# Mutants of an antibody Fv against a NIPSNAP domain-containing protein

The starting design is an antibody Fv that sits mainly against helices of its target, a NIPSNAP domain-containing protein from Pseudomonadota. All structures and binding outcomes here are computed predictions, not laboratory measurements.

Target: MIIARWYCQARFGHKQELLAKTREWWTTIGREIGQTDYTITTGSIGAAESVVAVDLRVADLATLSAQWDKLAERADHREWGKAIEPLVVSGSTRWEIYRVVE

Starting design: VH: QVQLVQSGAEVKKPGASVKVSCKASGYTFTVFALHWVRQAPGQGLEWMGRIWPKDGDTKYAPRLQDRVTMTRDTSTSTVYMELSSLRSEDTAVYYCARLEGLMGAYWGQGTTVTVSS VL: DVVMTQSPLSLPVTLGQPASISCKSSQSLYKGMGNNQLNWFQQRPGQSPRRLIYWASTRASGVPDRFSGSGSGTDFTLKISRVEAEDVGVYYCMQSYGLPFTFGQGTRLEIK

Modelled complex:
């Protein structure tokens, strides 16, 4: 079991729209590629309020990699990317991979 | 160790068909797409298409769509690429490959197909 | 289709000197998950290609640190900080933003 965390920072004044686009992605594209076990969070104490993060639980890296490979085929994912580009601070997006300790 | 092992070189006449195999090992065959890429002598790389081995779903390059067919056999962990109505410009090295993703990219050794009259 | 344009197409380099290869795409390769879908491959003479860089700037496992990638959107660069004899070959960029995947024309690196 791993946790994959998608992380970005909203541009000033754009956080609510970014959150709406983030919910849209995981309830549509994410569901269709099998990314159904996720939690969307935003910054509070210790993390900047502009931060939007998603923790995704998947069985292993091979599963995650296969899901990501399928995104190359989706026009809706490309359009979503264009829609969020102006909402995020350039260069703030990243993925981090964690192993769950049993 | 991930390996993609392809069938041997082929010599064909114009109008014939060729079928190249690619046997995968060292990973779970059904989890990743396999792509076919060709390279004409002295030329660059041309993507031909890909197959998802789990369900056999295919996408082909539009220029080749009418002539290419990709299939797989999950019991042998093997994909096949068949190119029909061969022309001299189809002379190339044909590669199977995993091209993308964080788990690595891997290429077969290549299969030389020569089309000559 | 996304058109990938490499320059230069021929790159003679003196051993130990830096080399730089440009790749430009006809549209942005940014996918909204923060990853630019740009890959660099090396093909040594007589061999199959191998991946050097993915996501524009991430080195593949086992690739020496003298190779680095940079850029975003439509403009990308592969750099070799100190060229070695084993670096002779053809370098290709490839977009994996969408199907069909497309390659640059290739850059032939040779030692002067």
């Amino acid at each position: 079991m791993i946790i994959a965390r998608w992380y970005c920072q909203a541009r000033f004044g754009h956080k609510q729209e970014l959150l709406a686009k983030t919910r849209e992605w995981w309830t549509t594209i994410g569901r269709e590629i099998g990314q159904t076990d996720y939690t969307i969070t935003t910054g509070s104490i210790g993390a900047a309020e502009s931060v939007v993060a998603v923790d995704l639980r998947v069985a292993d890296l091979a599963t995650l990699s296969a899901q990501w490979d399928k995104l190359a085929e989706r026009a809706d994912h490309r359009e979503w990317g264009k829609a969020i580009e102006p909402l995020v601070v350039s260069g703030s997006t990243r993925w981090e991979i964690y192993r769950v300790v049993e | 160790q991930v390996q993609l092992v392809q069938s041997g070189a082929e010599v064909k006449k114009p109008g014939a068909s060729v079928k190249v195999s690619c046997k995968a090992s060292g990973y779970t065959f059904t989890v990743f797409a396999l792509h076919w890429v060709r390279q004409a002598p002295g030329q660059g790389l041309e993507w031909m298409g890909r197959i998802w081995p789990k369900d056999g779903d295919t996408k082909y390059a539009p220029r080749l769509q009418d002539r290419v067919t990709m299939t797989r056999d999950t019991s042998t962990s093997t994909v096949y690429m068949e190119l029909s109505s061969l022309r001299s410009e189809d002379t190339a090295v044909y590669y199977c490959a995993r091209l993308e993703g964080l788990m690595g990219a891997y290429w077969g050794q290549g299969t030389t197909v020569t089309v000559s009259s | 289709d996304v058109v990938m344009t490499q320059s230069p197409l021929s790159l003679p380099v003196t051993l130990g000197q830096p080399a730089s290869i440009s790749c430009k795409s006809s549209q942005s390769l940014y996918k909204g998950m923060g990853n630019n879908q740009l890959n660099w491959f090396q093909q040594r003479p007589g061999q199959s290609p191998r991946r050097l860089i993915y996501w524009a700037s991430t080195r593949a496992s086992g690739v020496p640190d003298r190779f680095s990638g940079s850029g975003s959107g439509t403009d990308f660069t592969l750099k070799i900080s100190r060229v070695e004899a084993e670096d002779v070959g053809v370098y290709y960029c490839m977009q994996s933003y969408g199907l069909p995947f497309t390659f640059g024309q290739g850059t032939r690196l040779e030692i002067k």

Numbering runs sequentially along each chain. Binder residues are marked VH or VL, and unmarked residues belong to the target.

The VH loops lie along the target's helical stretch from Leu61 to Glu73, while CDR-L3 meets Ala72, Glu73 and Arg78. From CDR-L1, VL Met33 reaches in among Trp6, Trp25, Trp26, Trp80 and Trp95. Each mutant is compared with the reference, the best design so far.

## 1. VL Tyr30Lys

VL Tyr30, in CDR-L1, rests against target Glu85. Would a lysine here make a stronger or a weaker candidate for binding?

Neither; the prediction is about equivalent, so the reference stands. The lysine finds no lasting partner, which suggests that the tyrosine's contact contributes little.

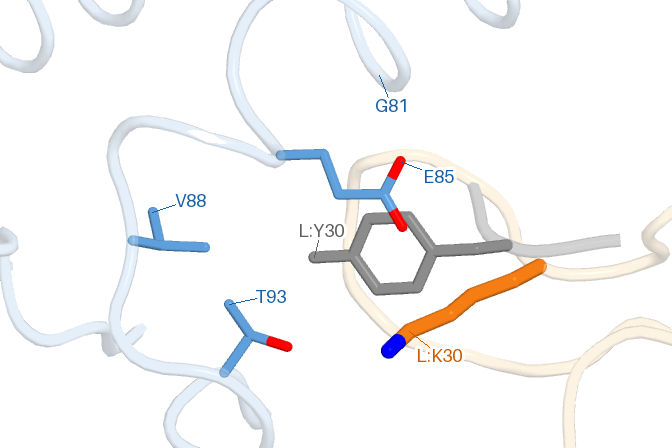
VL Tyr30Lys, with the old side chain gray, the new one orange, and target Gly81, Glu85, Val88 and Thr93 blue. These views use one predicted model apiece and draw its polar contacts as dashes; a bond that most other predictions lack is treated as absent in the text.

## 2. VL Phe101Pro

VL Phe101, in CDR-L3, lies against target Ala72. Could proline cost the binder some of its grip?

No, the predicted grip stays much as before, and the reference is unchanged. Proline gives up Ala72, VH Trp52 and VH Glu100 ease off Asp69, and VH Leu102 leaves Trp68. The contacts do not explain why these losses cost so little.

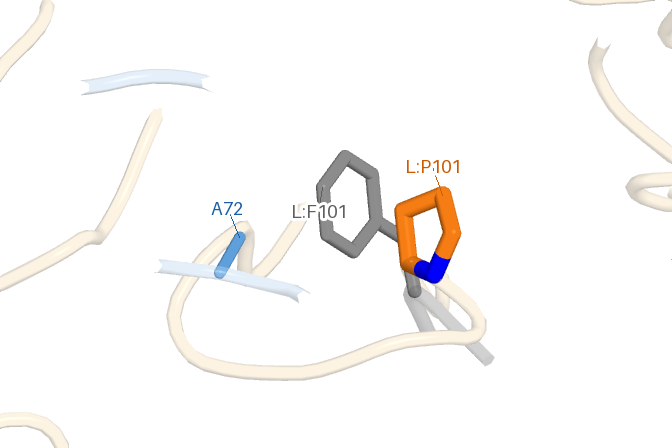
VL Phe101Pro beside target Ala72.

## 3. VH Val31Asn

VH Val31, in CDR-H1, only grazes target Ala62 and Ala66. Does asparagine strengthen the binder's hold?

No, predicted binding gets weaker, and valine stays. The mutant cannot be placed reliably on the target, so its contacts offer no explanation. A polar amide may simply suit these alanines less well.

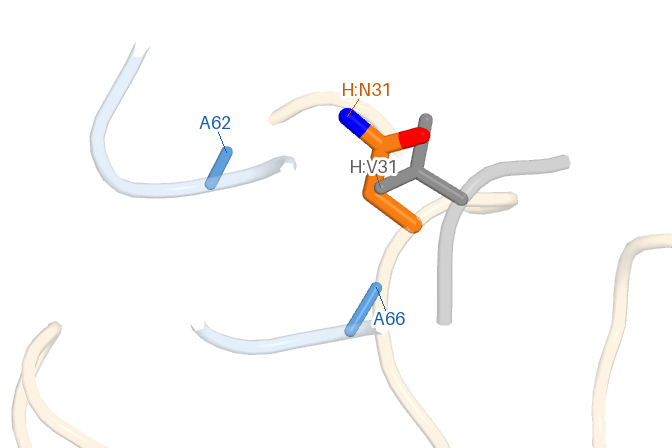
VH Val31Asn with target Ala62 and Ala66.

## 4. VH Leu102Arg

VH Leu102, in CDR-H3, nestles against target Leu61 and Trp68. Does arginine strengthen binding?

No, binding is predicted to weaken, so leucine remains. The mutant's position on the target is uncertain, but burying a charge against these nonpolar side chains would plausibly be costly.

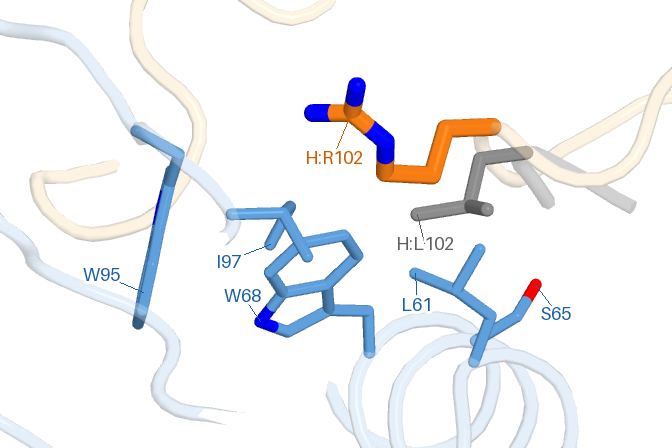
VH Leu102Arg with target Leu61, Ser65, Trp68, Trp95 and Ile97.

## 5. VH Glu100Ser

VH Glu100, in CDR-H3, presses against target Asp69, bringing negative charges together. Would the serine mutant be a stronger or a weaker candidate?

Far stronger, by prediction, and it becomes the reference. Serine hydrogen-bonds to Ser65 and Asp69, while the backbones of VH Gly101 and VH Met103 gain bonds to Asp69 and Ser65, respectively. The small hydroxyl side chain probably removes repulsion and lets the loop settle onto the helix. That apparently outweighs the lost packing of VH Trp52 with Asp69 and VL Tyr30 with Glu85.

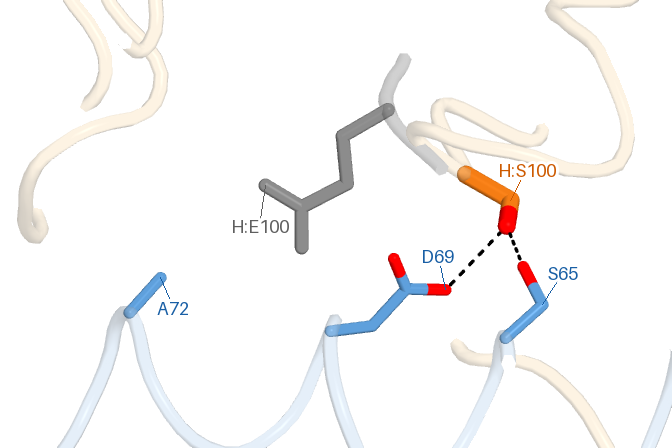
VH Glu100Ser with target Ser65, Asp69 and Ala72.

## 6. VH Ser100Val

VH Ser100 now hydrogen-bonds to target Ser65 and Asp69. Could valine cost the binder some grip?

Yes, the modelled grip loosens greatly, and serine is kept. Valine only brushes Asp69, and the backbone bonds from VH Gly101 and VH Met103 vanish. VH Trp52 and VL Tyr30 recover their earlier packing, and VL Lys31 bonds to the Ala72 backbone, without making up the loss. Removing the charge thus seems insufficient: the position appears to need a small hydrogen-bond donor.

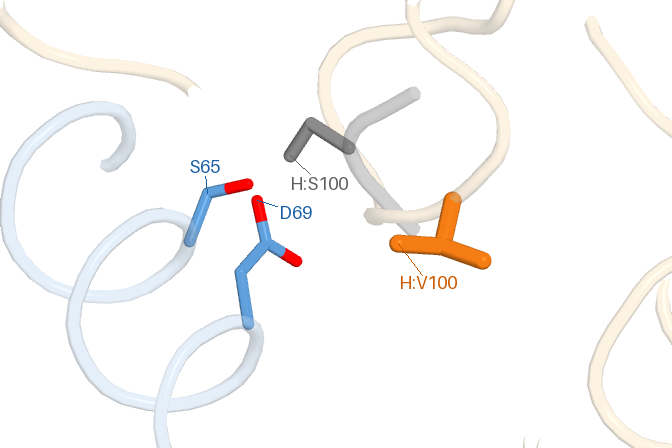
VH Ser100Val with target Ser65 and Asp69.

## 7. VL Asn35Phe

VL Asn35, in CDR-L1, has no consistent contact with the target. Does phenylalanine strengthen the binder's hold?

Yes, it strengthens predicted binding and joins VH Ser100 in the reference. The ring settles against target Trp68 and Trp95. The likely benefit is burial of aromatic surface that the short, polar asparagine leaves unused.

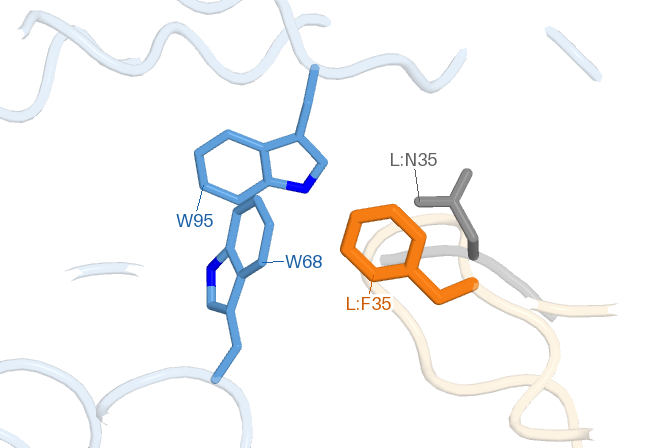
VL Asn35Phe with target Trp68 and Trp95.

## 8. VH Phe32Tyr

VH Phe32, in CDR-H1, covers target Ala62 and Ala66 in the reference. Does tyrosine strengthen binding?

No, computed binding gets weaker, so phenylalanine stays. Tyrosine merely skims Ala62, Ser65 and Asp69, and VL Met33 loses contact with His77. The added hydroxyl may keep the ring from lying close against the alanines.

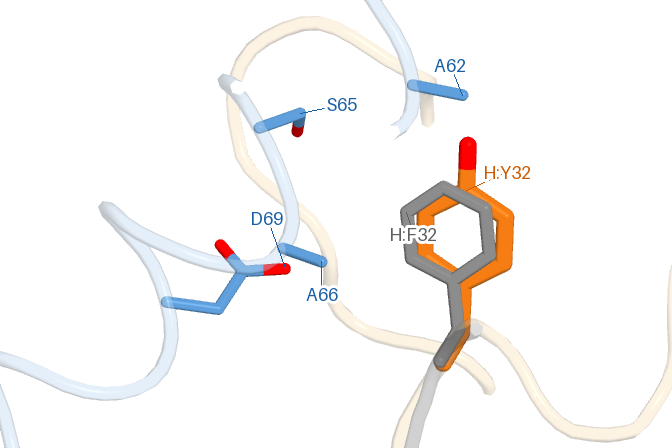
VH Phe32Tyr with target Ala62, Ser65, Ala66 and Asp69.

## 9. VH Trp52Glu

VH Trp52, in CDR-H2, leans on target Lys70 and hydrogen-bonds to Glu73. Would glutamate make a stronger or a weaker candidate?

Neither; the two seem equivalent in prediction, and the reference keeps tryptophan. Glutamate loses those interactions and puts its negative charge near Glu73. The contacts do not account for this tolerance, though it suggests that the position bears little of the load.

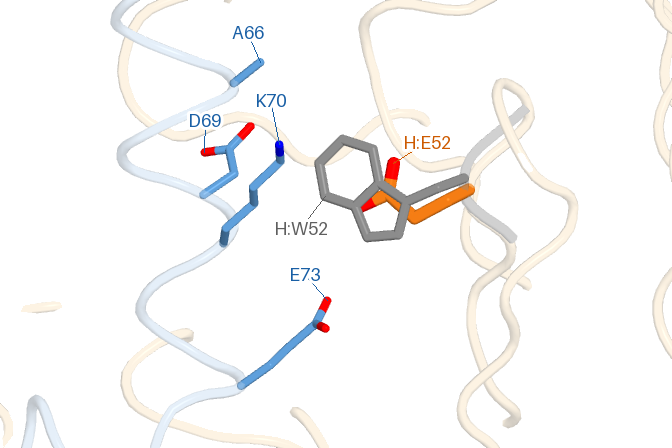
VH Trp52Glu with target Ala66, Asp69, Lys70 and Glu73.

## 10. VL Trp55Val

VL Trp55, in CDR-L2, lies against target Trp68. Could valine cost the binder some of its grip?

Yes, the grip is predicted to loosen, and tryptophan remains. Valine makes no sustained contact, probably because it is too short. Packing is also lost between VH Leu102 and Ser65, VL Lys31 and His77, and VL Phe101 and Ala72. A new salt bridge from VL Lys31 to Glu85 does not compensate.

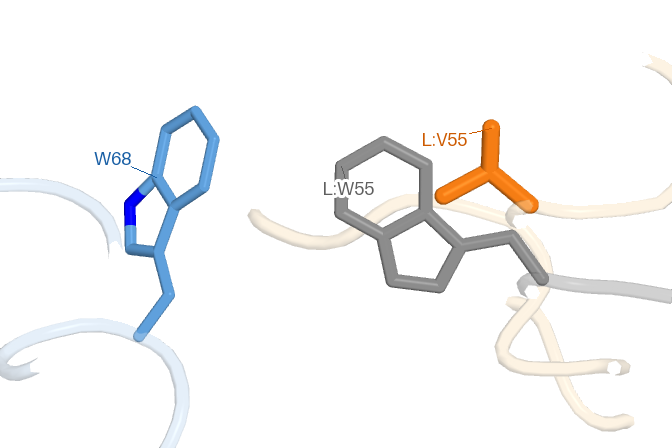
VL Trp55Val beside target Trp68.

## 11. VH Phe32Gln

The ring of VH Phe32 still sits on target Ala62 and Ala66. Does glutamine strengthen how the binder holds on?

No, modelled binding gets weaker, and the reference stands. Glutamine hydrogen-bonds to the Ala62 backbone, while VH Trp52 picks up Ala66 and VH Leu102 picks up Leu64. Taken with the tyrosine mutant, this suggests that the patch prefers close nonpolar packing to an added polar group.

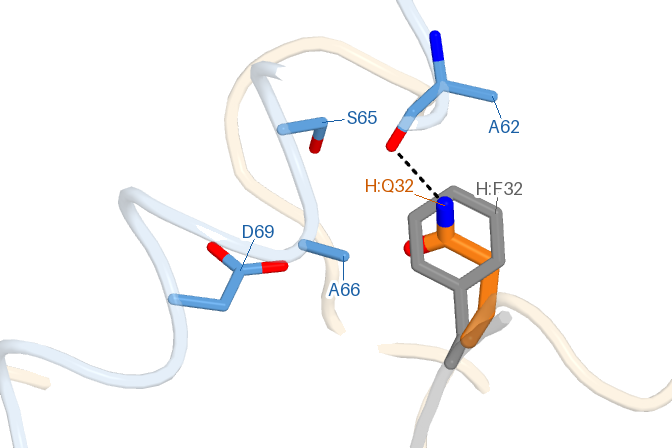
VH Phe32Gln with target Ala62, Ser65, Ala66 and Asp69.

## 12. VL Lys31Asp

VL Lys31, in CDR-L1, rests on target His77. Does reversing its charge with aspartate strengthen binding?

Yes, predicted binding strengthens greatly, and this mutant becomes the reference. Aspartate only lightly touches His77 and Gly81. Elsewhere, VH Phe32 gains Ser65, and the VL Met33 backbone recovers the hydrogen bond to Trp6 seen in the starting design.

The direct contacts do not explain so large a gain. A short acidic residue may suit the surroundings of target Arg78 and Lys82 better than a long basic one, although no salt bridge appears.

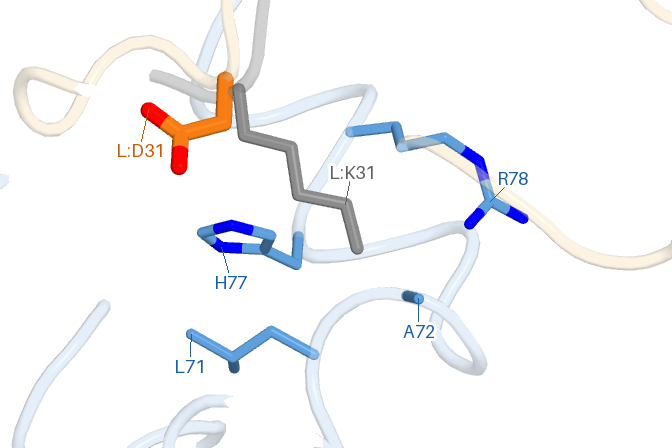
VL Lys31Asp with target Leu71, Ala72, His77 and Arg78.

## 13. VL Asp31Tyr

VL Asp31 makes only glancing contact with target His77 and Gly81. Would tyrosine give a stronger or a weaker candidate?

Weaker, the prediction says, so aspartate stays. Yet tyrosine fits against Leu71, Ala72 and His77 and hydrogen-bonds to the backbones of Leu71 and Ala72. Since aspartate outranks both lysine and tyrosine, small size or negative charge probably matters more here than extensive contact.

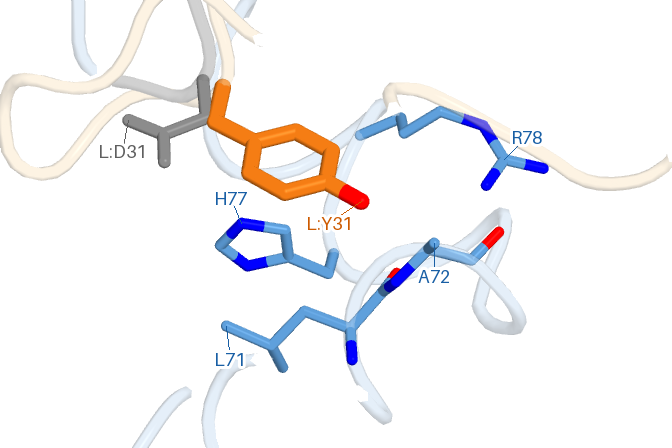
VL Asp31Tyr with target Leu71, Ala72, His77 and Arg78.

## 14. VL Gly98Ala

VL Gly98, in CDR-L3, just reaches target Ala72 and Arg78. Could alanine cost the binder some grip?

No, the expected grip is about the same, and the reference keeps glycine. Alanine rests against Arg78, so there seems to be room for a methyl group but little reward for it.

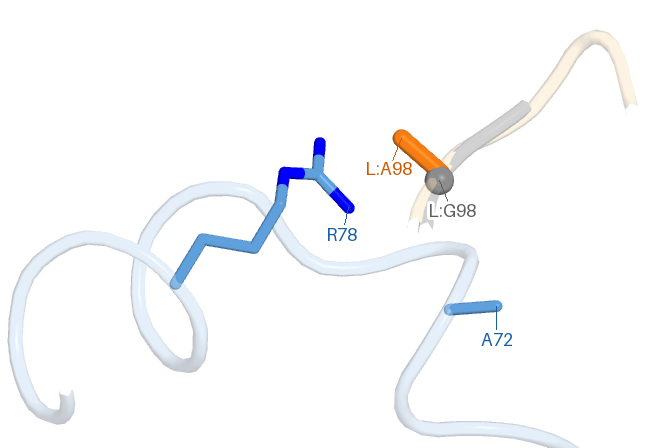
VL Gly98Ala with target Ala72 and Arg78.

## 15. VH Arg50His

VH Arg50, in CDR-H2, forms a salt bridge with target Glu73. Does histidine strengthen the binder's hold?

No, predicted binding stays roughly where it is, and arginine remains. Histidine lies against Glu73 and hydrogen-bonds to it, VH Lys59 supplies a replacement salt bridge, and VH Trp52 regains Asp69. These changes plausibly offset the lost arginine.

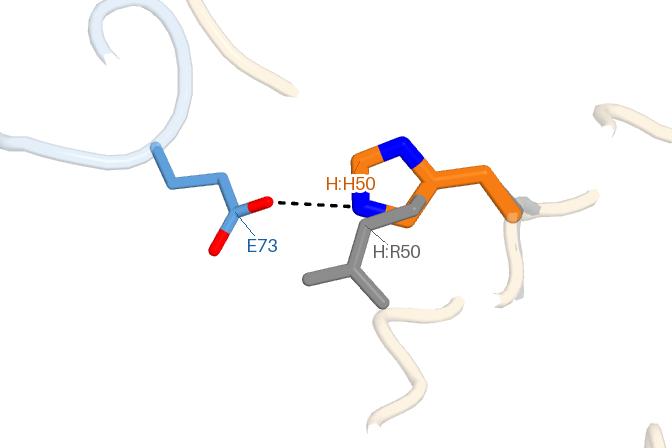
VH Arg50His beside target Glu73.

## What the target wants from a binder

The best design in the series is VH Glu100Ser + VL Lys31Asp + VL Asn35Phe. It is predicted to bind far better than the start, with a confidently modelled interface.

Final design: VH: QVQLVQSGAEVKKPGASVKVSCKASGYTFTVFALHWVRQAPGQGLEWMGRIWPKDGDTKYAPRLQDRVTMTRDTSTSTVYMELSSLRSEDTAVYYCARLSGLMGAYWGQGTTVTVSS VL: DVVMTQSPLSLPVTLGQPASISCKSSQSLYDGMGFNQLNWFQQRPGQSPRRLIYWASTRASGVPDRFSGSGSGTDFTLKISRVEAEDVGVYYCMQSYGLPFTFGQGTRLEIK

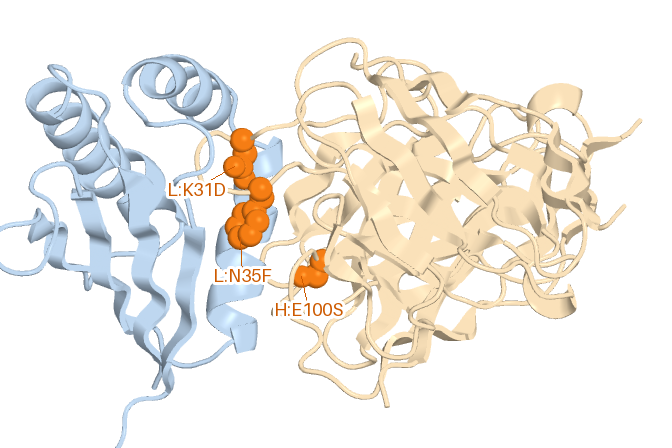
The final complex, with the target pale blue, the binder pale orange, and side chains that differ from the start as orange spheres.

The predictions favor a small hydrogen-bond donor at VH 100, where serine and the neighboring backbone engage target Ser65 and Asp69. Around it they favor nonpolar side chains: VH Phe32 over Ala62 and Ala66, VH Leu102 and VL Trp55 against Trp68, and VL Phe35 against Trp68 and Trp95. At VL 31 they favor the short, acidic aspartate, despite its sparse contact. VH Met103 and VL Met33 also pack extensively, but no mutant tests them.

The substitutions tried at VH 50, VH 52, VL 30, VL 98 and VL 101 make little predicted difference. The predictions favor avoiding glutamate or valine at VH 100, lysine or tyrosine at VL 31, a short side chain at VL 55, and added polarity or charge at VH 31, VH 32 and VH 102.